The starting design is a 117-residue nanobody (VHH) modelled against a bacterial GLPGLI family protein, possibly a single domain of it.

Target: MSRKKTFDDGSYVEWVDRETLKYTSGDFSVLVWVDFEPGLFSGGRIIKASSIKNWDAKPAGSPATIDEDIKQDIINKIQQYYKSFKKKYRVEKSSD

Starting nanobody: QVQLVESGGGLVQPGGSLRLSCAASRSLSDDTFVGWYRQAPGKERESVASHGEGLPDTYADSVKGRFTISRDNAKNTVYLQMNSLKPEDTAVYYCTTFDPLADEDSWGQGTQVTVSS

Predicted complex (target, then binder):
Amino acid sequence: MSRKKTFDDGSYVEWVDRETLKYTSGDFSVLVWVDFEPGLFSGGRIIKASSIKNWDAKPAGSPATIDEDIKQDIINKIQQYYKSFKKKYRVEKSSD
Amino acid sequence: QVQLVESGGGLVQPGGSLRLSCAASRSLSDDTFVGWYRQAPGKERESVASHGEGLPDTYADSVKGRFTISRDNAKNTVYLQMNSLKPEDTAVYYCTTFDPLADEDSWGQGTQVTVSS
Repeated sequence: MSRKKTFDDGSYVEWVDRETLKYTSGDFSVLVWVDFEPGLFSGGRIIKASSIKNWDAKPAGSPATIDEDIKQDIINKIQQYYKSFKKKYRVEKSSD
Repeated sequence: QVQLVESGGGLVQPGGSLRLSCAASRSLSDDTFVGWYRQAPGKERESVASHGEGLPDTYADSVKGRFTISRDNAKNTVYLQMNSLKPEDTAVYYCTTFDPLADEDSWGQGTQVTVSS
């Protein structure tokens, strides 16, 4: 599946829009914004870390807030996979 | 790398309609996302509409109910139907594609839409 990447731990990401990945691990999922770099014809992308705040889907009774260690793990997986395409995927940690 | 050529822009009065076309230089896979961005003078570009096969189409809030994206795979063409046009819709409109397999984005050179009385 060209839209989907499965990681070694069985979690995966899938493109659900041209600027949005959906990260899934078991019954948890979150939408991750992966915007184009400024400049209309730039080849780079920006992972918007601020989008990784609360699970969009989770088991009943589970906390909604995504732990910082899990958030960083999600970001690392995305960056590591897309490094092989030589396209820059930088991280923006604030909404600035 | 796919080449994209937009057409169908022009001058139209408020309340009018235009249909933009985007011809792709080769067939696009079903996994490829297609869409439209626009940029008005002095403003940041914004996403207008997006289509991925098997997924709901998405639109900017400012155009919902007025604009419709579609794709004709037999003609390798993407369309944007724009109805009830407003002066605020004045911009250069860009066709875009994103191929997730190749991690490749393509952009047309744009077509001007001007909504003025």

Numbering is sequential along each chain rather than by an antibody scheme. Every verdict on binding comes from a calculation on a predicted structure, and nothing is measured.

The binder's CDR1 lies against the target's N-terminal loop at Ser2 and Arg3, with binder Phe33 spread over target Arg3 and the stretch from Trp15 to Arg18. CDR2 meets target Val16 and Asp17, while framework residues surround target Arg18 and cover Phe36 and Leu40. CDR3 reaches from target Trp15 across to Arg45, Tyr82, Phe85 and Lys87. This design is the current lead as the rounds begin.

## Round 1: position 31

The CDR1 mutation p.Asp31Pro is predicted to diminish binding sharply. Aspartate hydrogen-bonds to target Ser2 and holds Arg3 through a salt bridge and a backbone hydrogen bond. Proline, lacking both charge and an amide hydrogen, merely rests against them, and binder Asp30 also loses its backbone bond to Arg3.

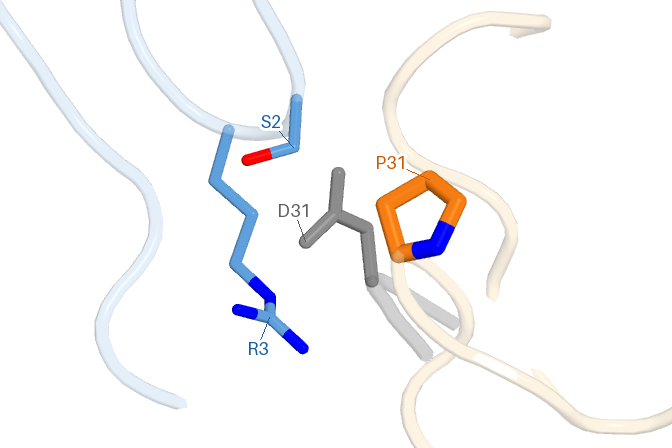
p.Asp31Pro beside target Ser2 and Arg3, with the old side chain gray, the new one orange and target residues blue. In every panel, a dashed line is a polar contact in that particular model; the discussion ignores those that don't recur across predictions.

## Round 2: positions 35 and 100

Together, p.Gly35Asp + p.Pro100Val are predicted to be strongly deleterious. In the current lead, CDR1 Gly35 grazes target Arg18, and CDR3 Pro100 nestles against Ser2, Arg3 and Trp15. The mutant cannot be placed reliably, so its contacts offer no explanation.

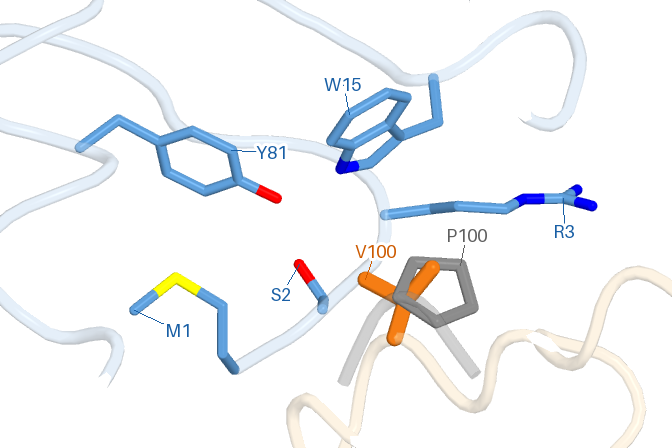
p.Pro100Val with target Met1, Ser2, Arg3, Trp15 and Tyr81.

## Round 3: positions 31 and 53

With p.Asp31Phe + p.Glu53Ile, binding is predicted to diminish greatly. Phenylalanine keeps none of aspartate's hold on target Ser2 and Arg3. In CDR2, isoleucine only brushes Arg3, where Glu53 makes a backbone hydrogen bond.

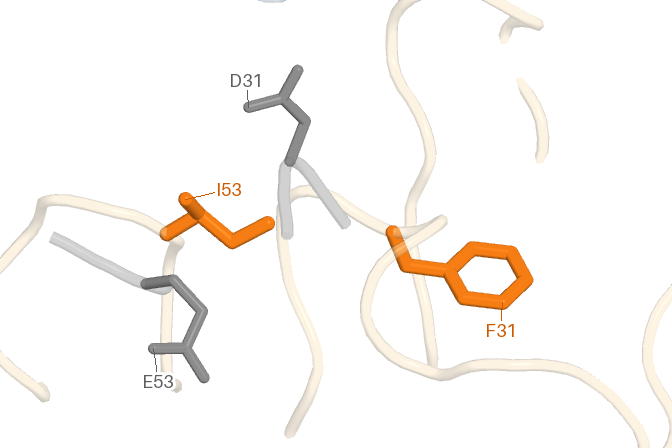
p.Asp31Phe + p.Glu53Ile, with the old binder overlaid on the new pose and no target residue close enough to draw.

## Round 4: positions 55 and 101

The pair p.Leu55Pro + p.Leu101Arg is predicted to be highly deleterious. Proline largely gives up the CDR2 leucine's hydrophobic contact with target Val16, and CDR3 residue 101 shifts from target Ser2 to Met1. Binder Asp31 also releases Ser2.

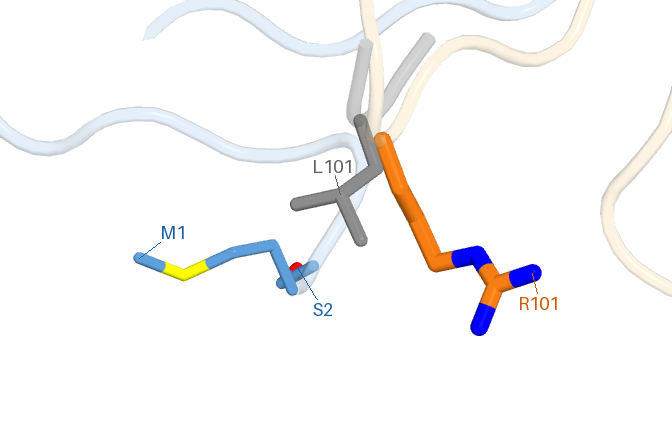
p.Leu101Arg near target Met1 and Ser2.

## Round 5: positions 31 and 101

Introducing p.Asp31Glu + p.Leu101Tyr is predicted to diminish binding. The longer acid keeps the hydrogen bonds to target Ser2 and Arg3 but drops the salt bridge, while tyrosine touches Ser2 as leucine does. Farther off, binder Asp103 loses its salt bridge to target Lys87 and its contact with Tyr89.

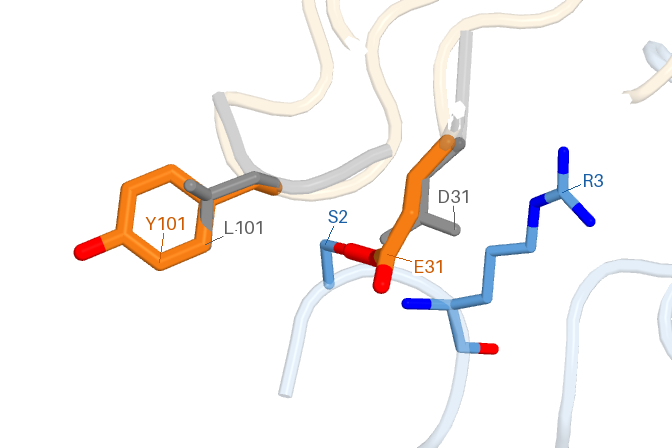
p.Asp31Glu + p.Leu101Tyr with target Ser2 and Arg3.

## Round 6: position 31

On its own, p.Asp31Phe is predicted to be strongly deleterious. The ring again finds no stable contact to replace those with target Ser2 and Arg3, and binder Asp103 parts from target Tyr89. This mutation could therefore account for round 3 by itself.

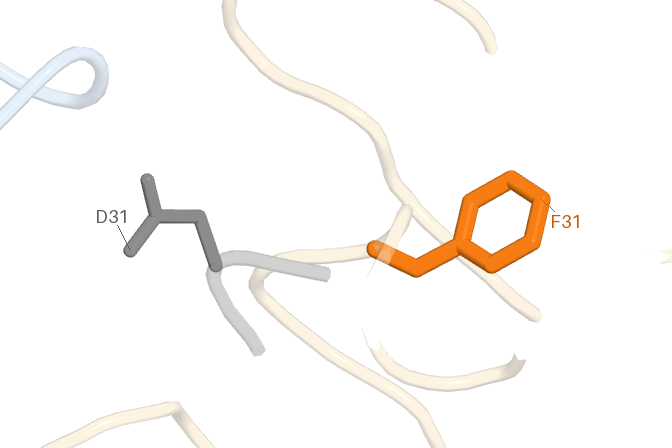
p.Asp31Phe, with the old binder superposed on the new pose and no target residue within drawing range.

## Round 7: position 98

In CDR3, p.Phe98Leu is predicted to diminish binding severely. Phenylalanine lies against target Trp15 and Arg18, and with leucine no dependable pose emerges. A flat ring probably suits these indole and guanidinium groups better than a branched chain does.

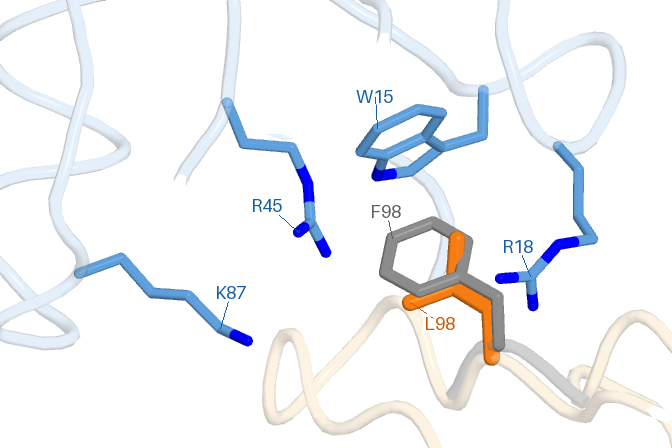
p.Phe98Leu among target Trp15, Arg18, Arg45 and Lys87.

## Round 8: positions 55 and 98

The prediction for p.Leu55Pro + p.Phe98Trp is strongly deleterious. The original residues cover target Val16, Trp15 and Arg18, whereas the mutant's placement is uncertain. Tryptophan may be too bulky, but its effect cannot be separated from the proline's.

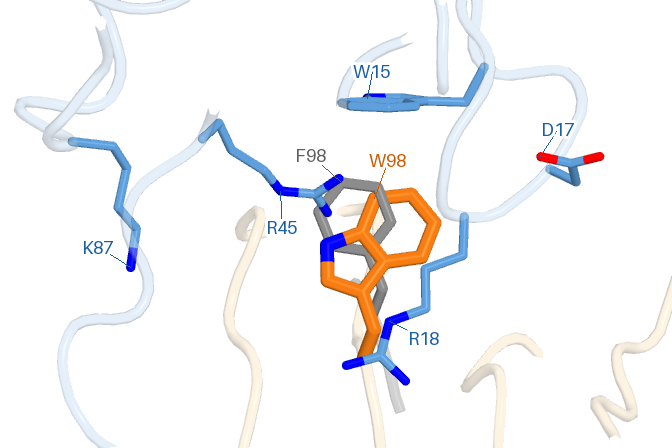
p.Phe98Trp with target Trp15, Asp17, Arg18, Arg45 and Lys87.

## Round 9: position 52

The CDR2 mutation p.Gly52Met is predicted to diminish binding greatly. Methionine leans on target Arg3, which glycine hardly reaches, but binder Asp30 loses its bond to Arg3 and Asp31 leaves Ser2. The added bulk seems to unsettle CDR1's grip.

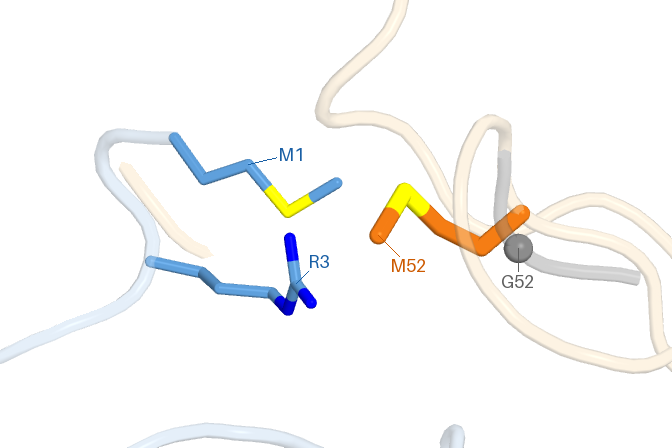
p.Gly52Met beside target Met1 and Arg3.

## Round 10: position 100

Back in CDR3, p.Pro100Ser is predicted to be deleterious. Proline touches target Ser2, Arg3 and Trp15, and serine retains only Trp15. Binder Asp31 also loses its hydrogen bonds to Ser2 and Arg3, suggesting that the rigid ring helps seat the target's N-terminus.

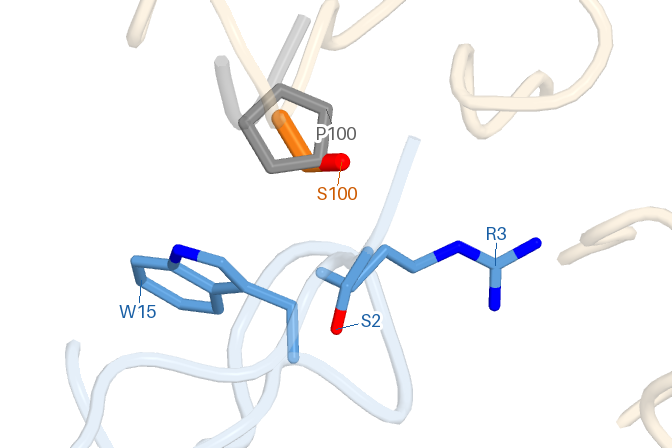
p.Pro100Ser with target Ser2, Arg3 and Trp15.

## Round 11: position 31

The charge reversal p.Asp31Arg is predicted to be neutral, and the current lead stays. Arginine forfeits the salt bridge to target Arg3 but keeps the backbone hydrogen bond and lies along Met1 and Ser2. That backbone bond, missing with proline and phenylalanine, may matter more than charge.

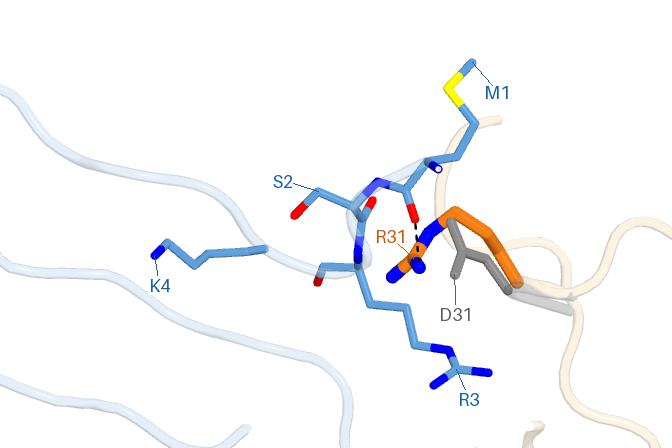
p.Asp31Arg alongside target Met1, Ser2, Arg3 and Lys4.

## Round 12: positions 53 and 102

Combining p.Glu53Ser + p.Ala102Gly is predicted to diminish binding sharply. Serine preserves the backbone bond to target Arg3, and CDR3 glycine trades a faint contact with target Phe85 for a backbone bond to Lys87. The cost may lie elsewhere: binder Asp30 and Asp31 lose their backbone bonds to Arg3, and Ser50 its bond to target Asp17.

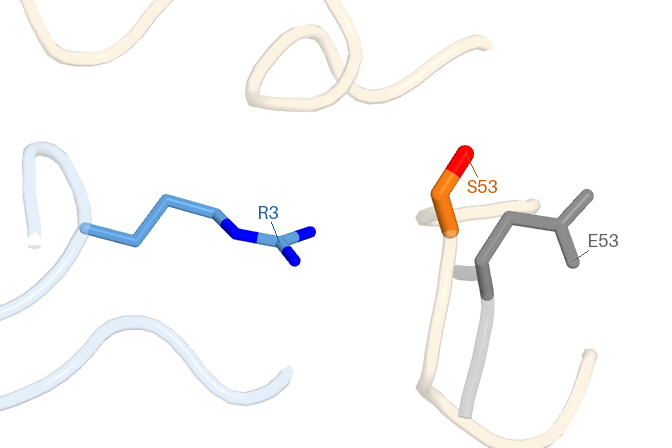
p.Glu53Ser next to target Arg3.

## Round 13: position 33

In CDR1, p.Phe33Ser is predicted to be highly deleterious. The ring spans target Arg3 and Trp15 through Arg18, a surface that a small polar side chain presumably cannot cover. The mutant settles into no trustworthy pose.

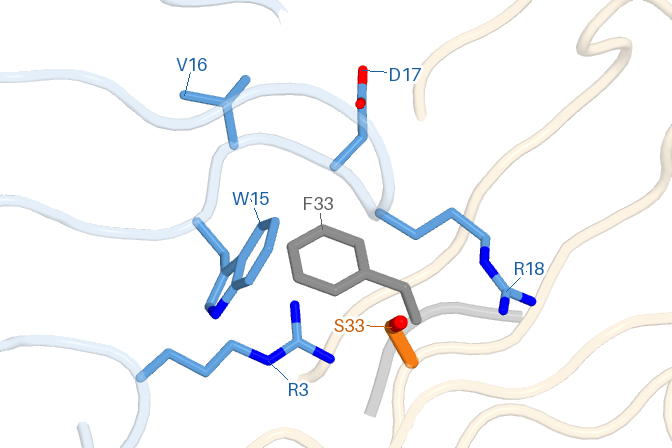
p.Phe33Ser with target Arg3 and Trp15 through Arg18.

## Round 14: positions 96 and 103

The CDR3 pair p.Thr96Ile + p.Asp103Phe is predicted to boost binding and becomes the current lead. Threonine scarcely meets target Arg18, whereas isoleucine contacts both Arg18 and Phe36. Phe103 gives up aspartate's polar bonds to target Lys87 and Tyr89 and sits against Tyr81, Tyr82, Phe85 and Lys87, a largely aromatic patch suited to a ring. Better nonpolar contact plausibly outweighs the lost bonds, although neither mutation is tested alone.

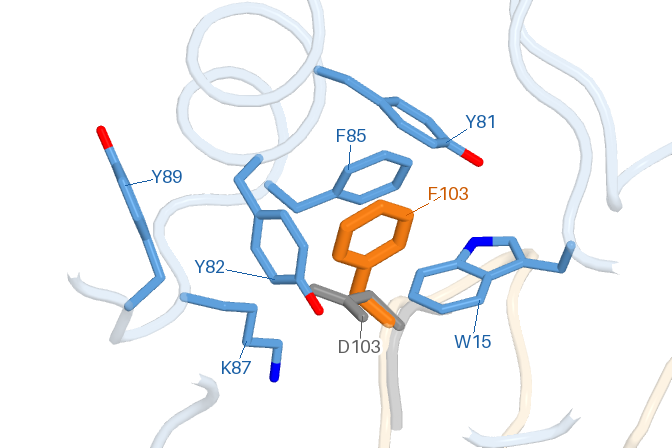
p.Asp103Phe among target Trp15, Tyr81, Tyr82, Phe85, Lys87 and Tyr89.

## Round 15: position 96

On that background, p.Ile96Glu is predicted to be beneficial, and Glu96 is carried forward with Phe103. Isoleucine's contacts with target Arg18 and Phe36 give way to salt bridges with target Arg18 and Arg45. Binder Trp36 and Tyr37 also gain hydrogen bonds to Arg18. A carboxylate apparently complements these arginines better than a hydrocarbon does, even though binder Asp31 loses its salt bridge to target Arg3.

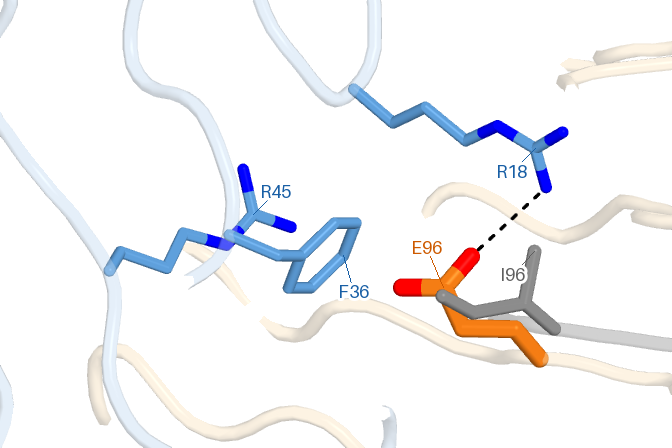
p.Ile96Glu with target Arg18, Phe36 and Arg45.

## Round 16: positions 33 and 34

Against the current lead, p.Phe33Tyr + p.Val34Glu is predicted to diminish binding greatly. Tyrosine keeps the ring's contacts and adds hydrogen bonds to target Arg3 and the Trp15 backbone, while residue 34 remains at the fringe of Arg18. However, binder Asp31 loses its bonds to target Ser2, and Trp36 its bond to Arg18, which may outweigh the gains.

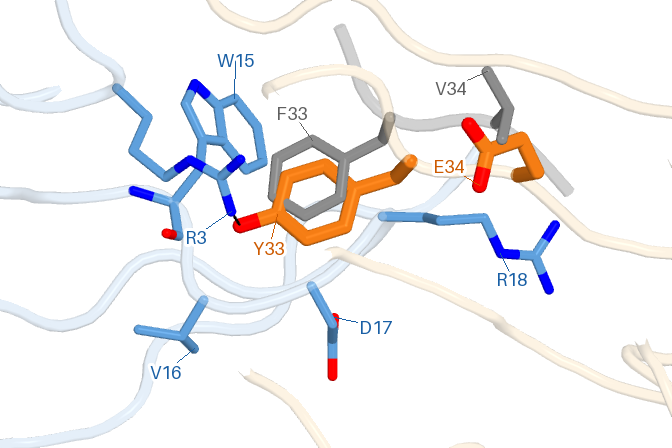
p.Phe33Tyr + p.Val34Glu with target Arg3 and Trp15 through Arg18.

## Round 17: positions 50 and 100

A strongly deleterious effect is predicted for p.Ser50Asn + p.Pro100Glu. The hydrogen bond from CDR2 residue 50 moves from target Asp17 to Arg18. Glu100 gains a salt bridge to target Arg3 but lacks the backbone bond that proline now makes to Tyr82. Once more, binder Asp31 loses its bonds to target Ser2.

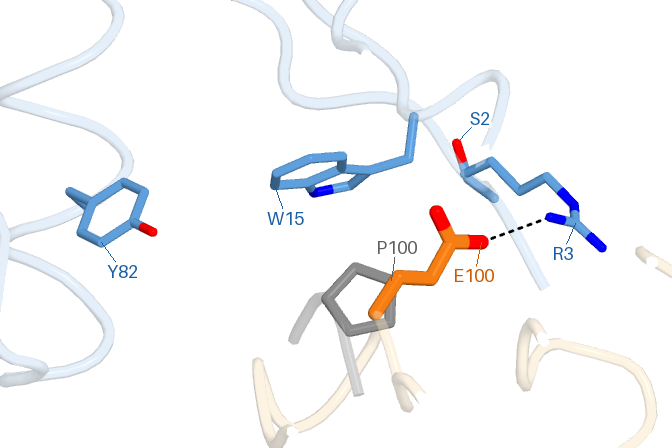
p.Pro100Glu near target Ser2, Arg3, Trp15 and Tyr82.

## Round 18: positions 33 and 104

The mutations p.Phe33Trp + p.Glu104Asp are predicted to diminish binding severely. The larger ring loses target Trp15, and the shorter CDR3 acid switches its salt bridge from target Lys88 to Lys87. Binder Asp30 and Asp31 also shed contacts with the target's N-terminal loop.

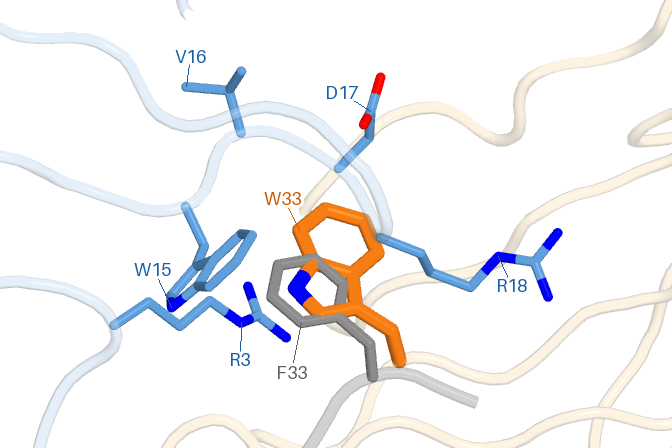
p.Phe33Trp with target Arg3 and Trp15 through Arg18.

## Round 19: positions 32 and 105

Pairing p.Thr32Trp + p.Asp105Leu is predicted to be highly deleterious. CDR1 residue 32 goes from a marginal contact with target Arg3 to a backbone hydrogen bond. In CDR3, leucine still touches target Phe36 but cannot replace aspartate's salt bridge to target Arg45. That loss and a loosening of binder Asp31 may both contribute.

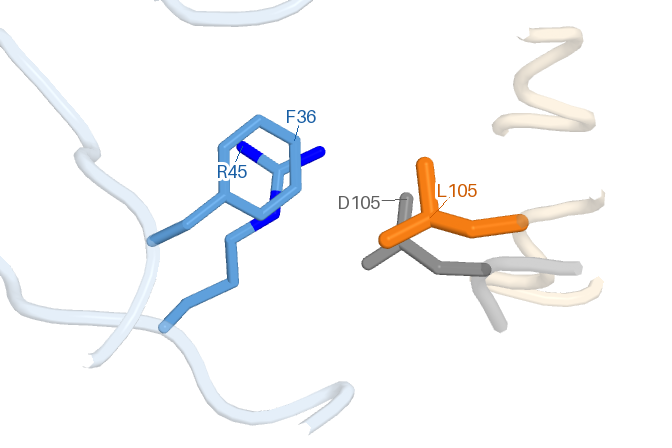
p.Asp105Leu beside target Phe36 and Arg45.

## What this target wants

The best design overall carries p.Thr96Glu + p.Asp103Phe and is predicted to bind far better than the start, with a confidently modelled interface.

Final nanobody: QVQLVESGGGLVQPGGSLRLSCAASRSLSDDTFVGWYRQAPGKERESVASHGEGLPDTYADSVKGRFTISRDNAKNTVYLQMNSLKPEDTAVYYCETFDPLAFEDSWGQGTQVTVSS

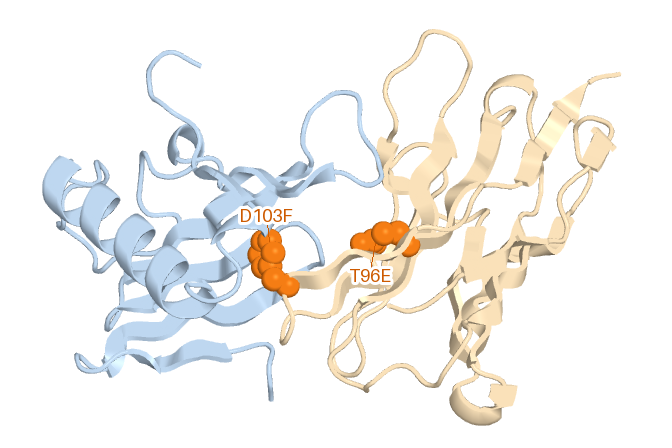
The final complex, with the target pale blue, the binder pale orange and the side chains of p.Thr96Glu + p.Asp103Phe as orange spheres.

The predictions favor acids facing target Arg18 and Arg45: binder Glu96 bridges both, and Asp105 also pairs with Arg45. They favor a design with a ring at binder position 103, which ends up among target Trp15, Tyr82, Phe85 and Tyr89, though its separate contribution is untested.

Around target Trp15, the models prefer binder Phe33, Phe98 and Pro100 unchanged. Replacing any one alone is predicted to be deleterious, and larger rings at 33 or 98 fare badly in the pairs tried. Binder position 31 appears to need a polar residue that preserves the backbone bond to target Arg3, with either aspartate or arginine serving.

The predictions argue against proline or phenylalanine at position 31, against added bulk at Gly52, and against gaining a local contact at the expense of CDR1's hydrogen bonds to target Ser2 and Arg3.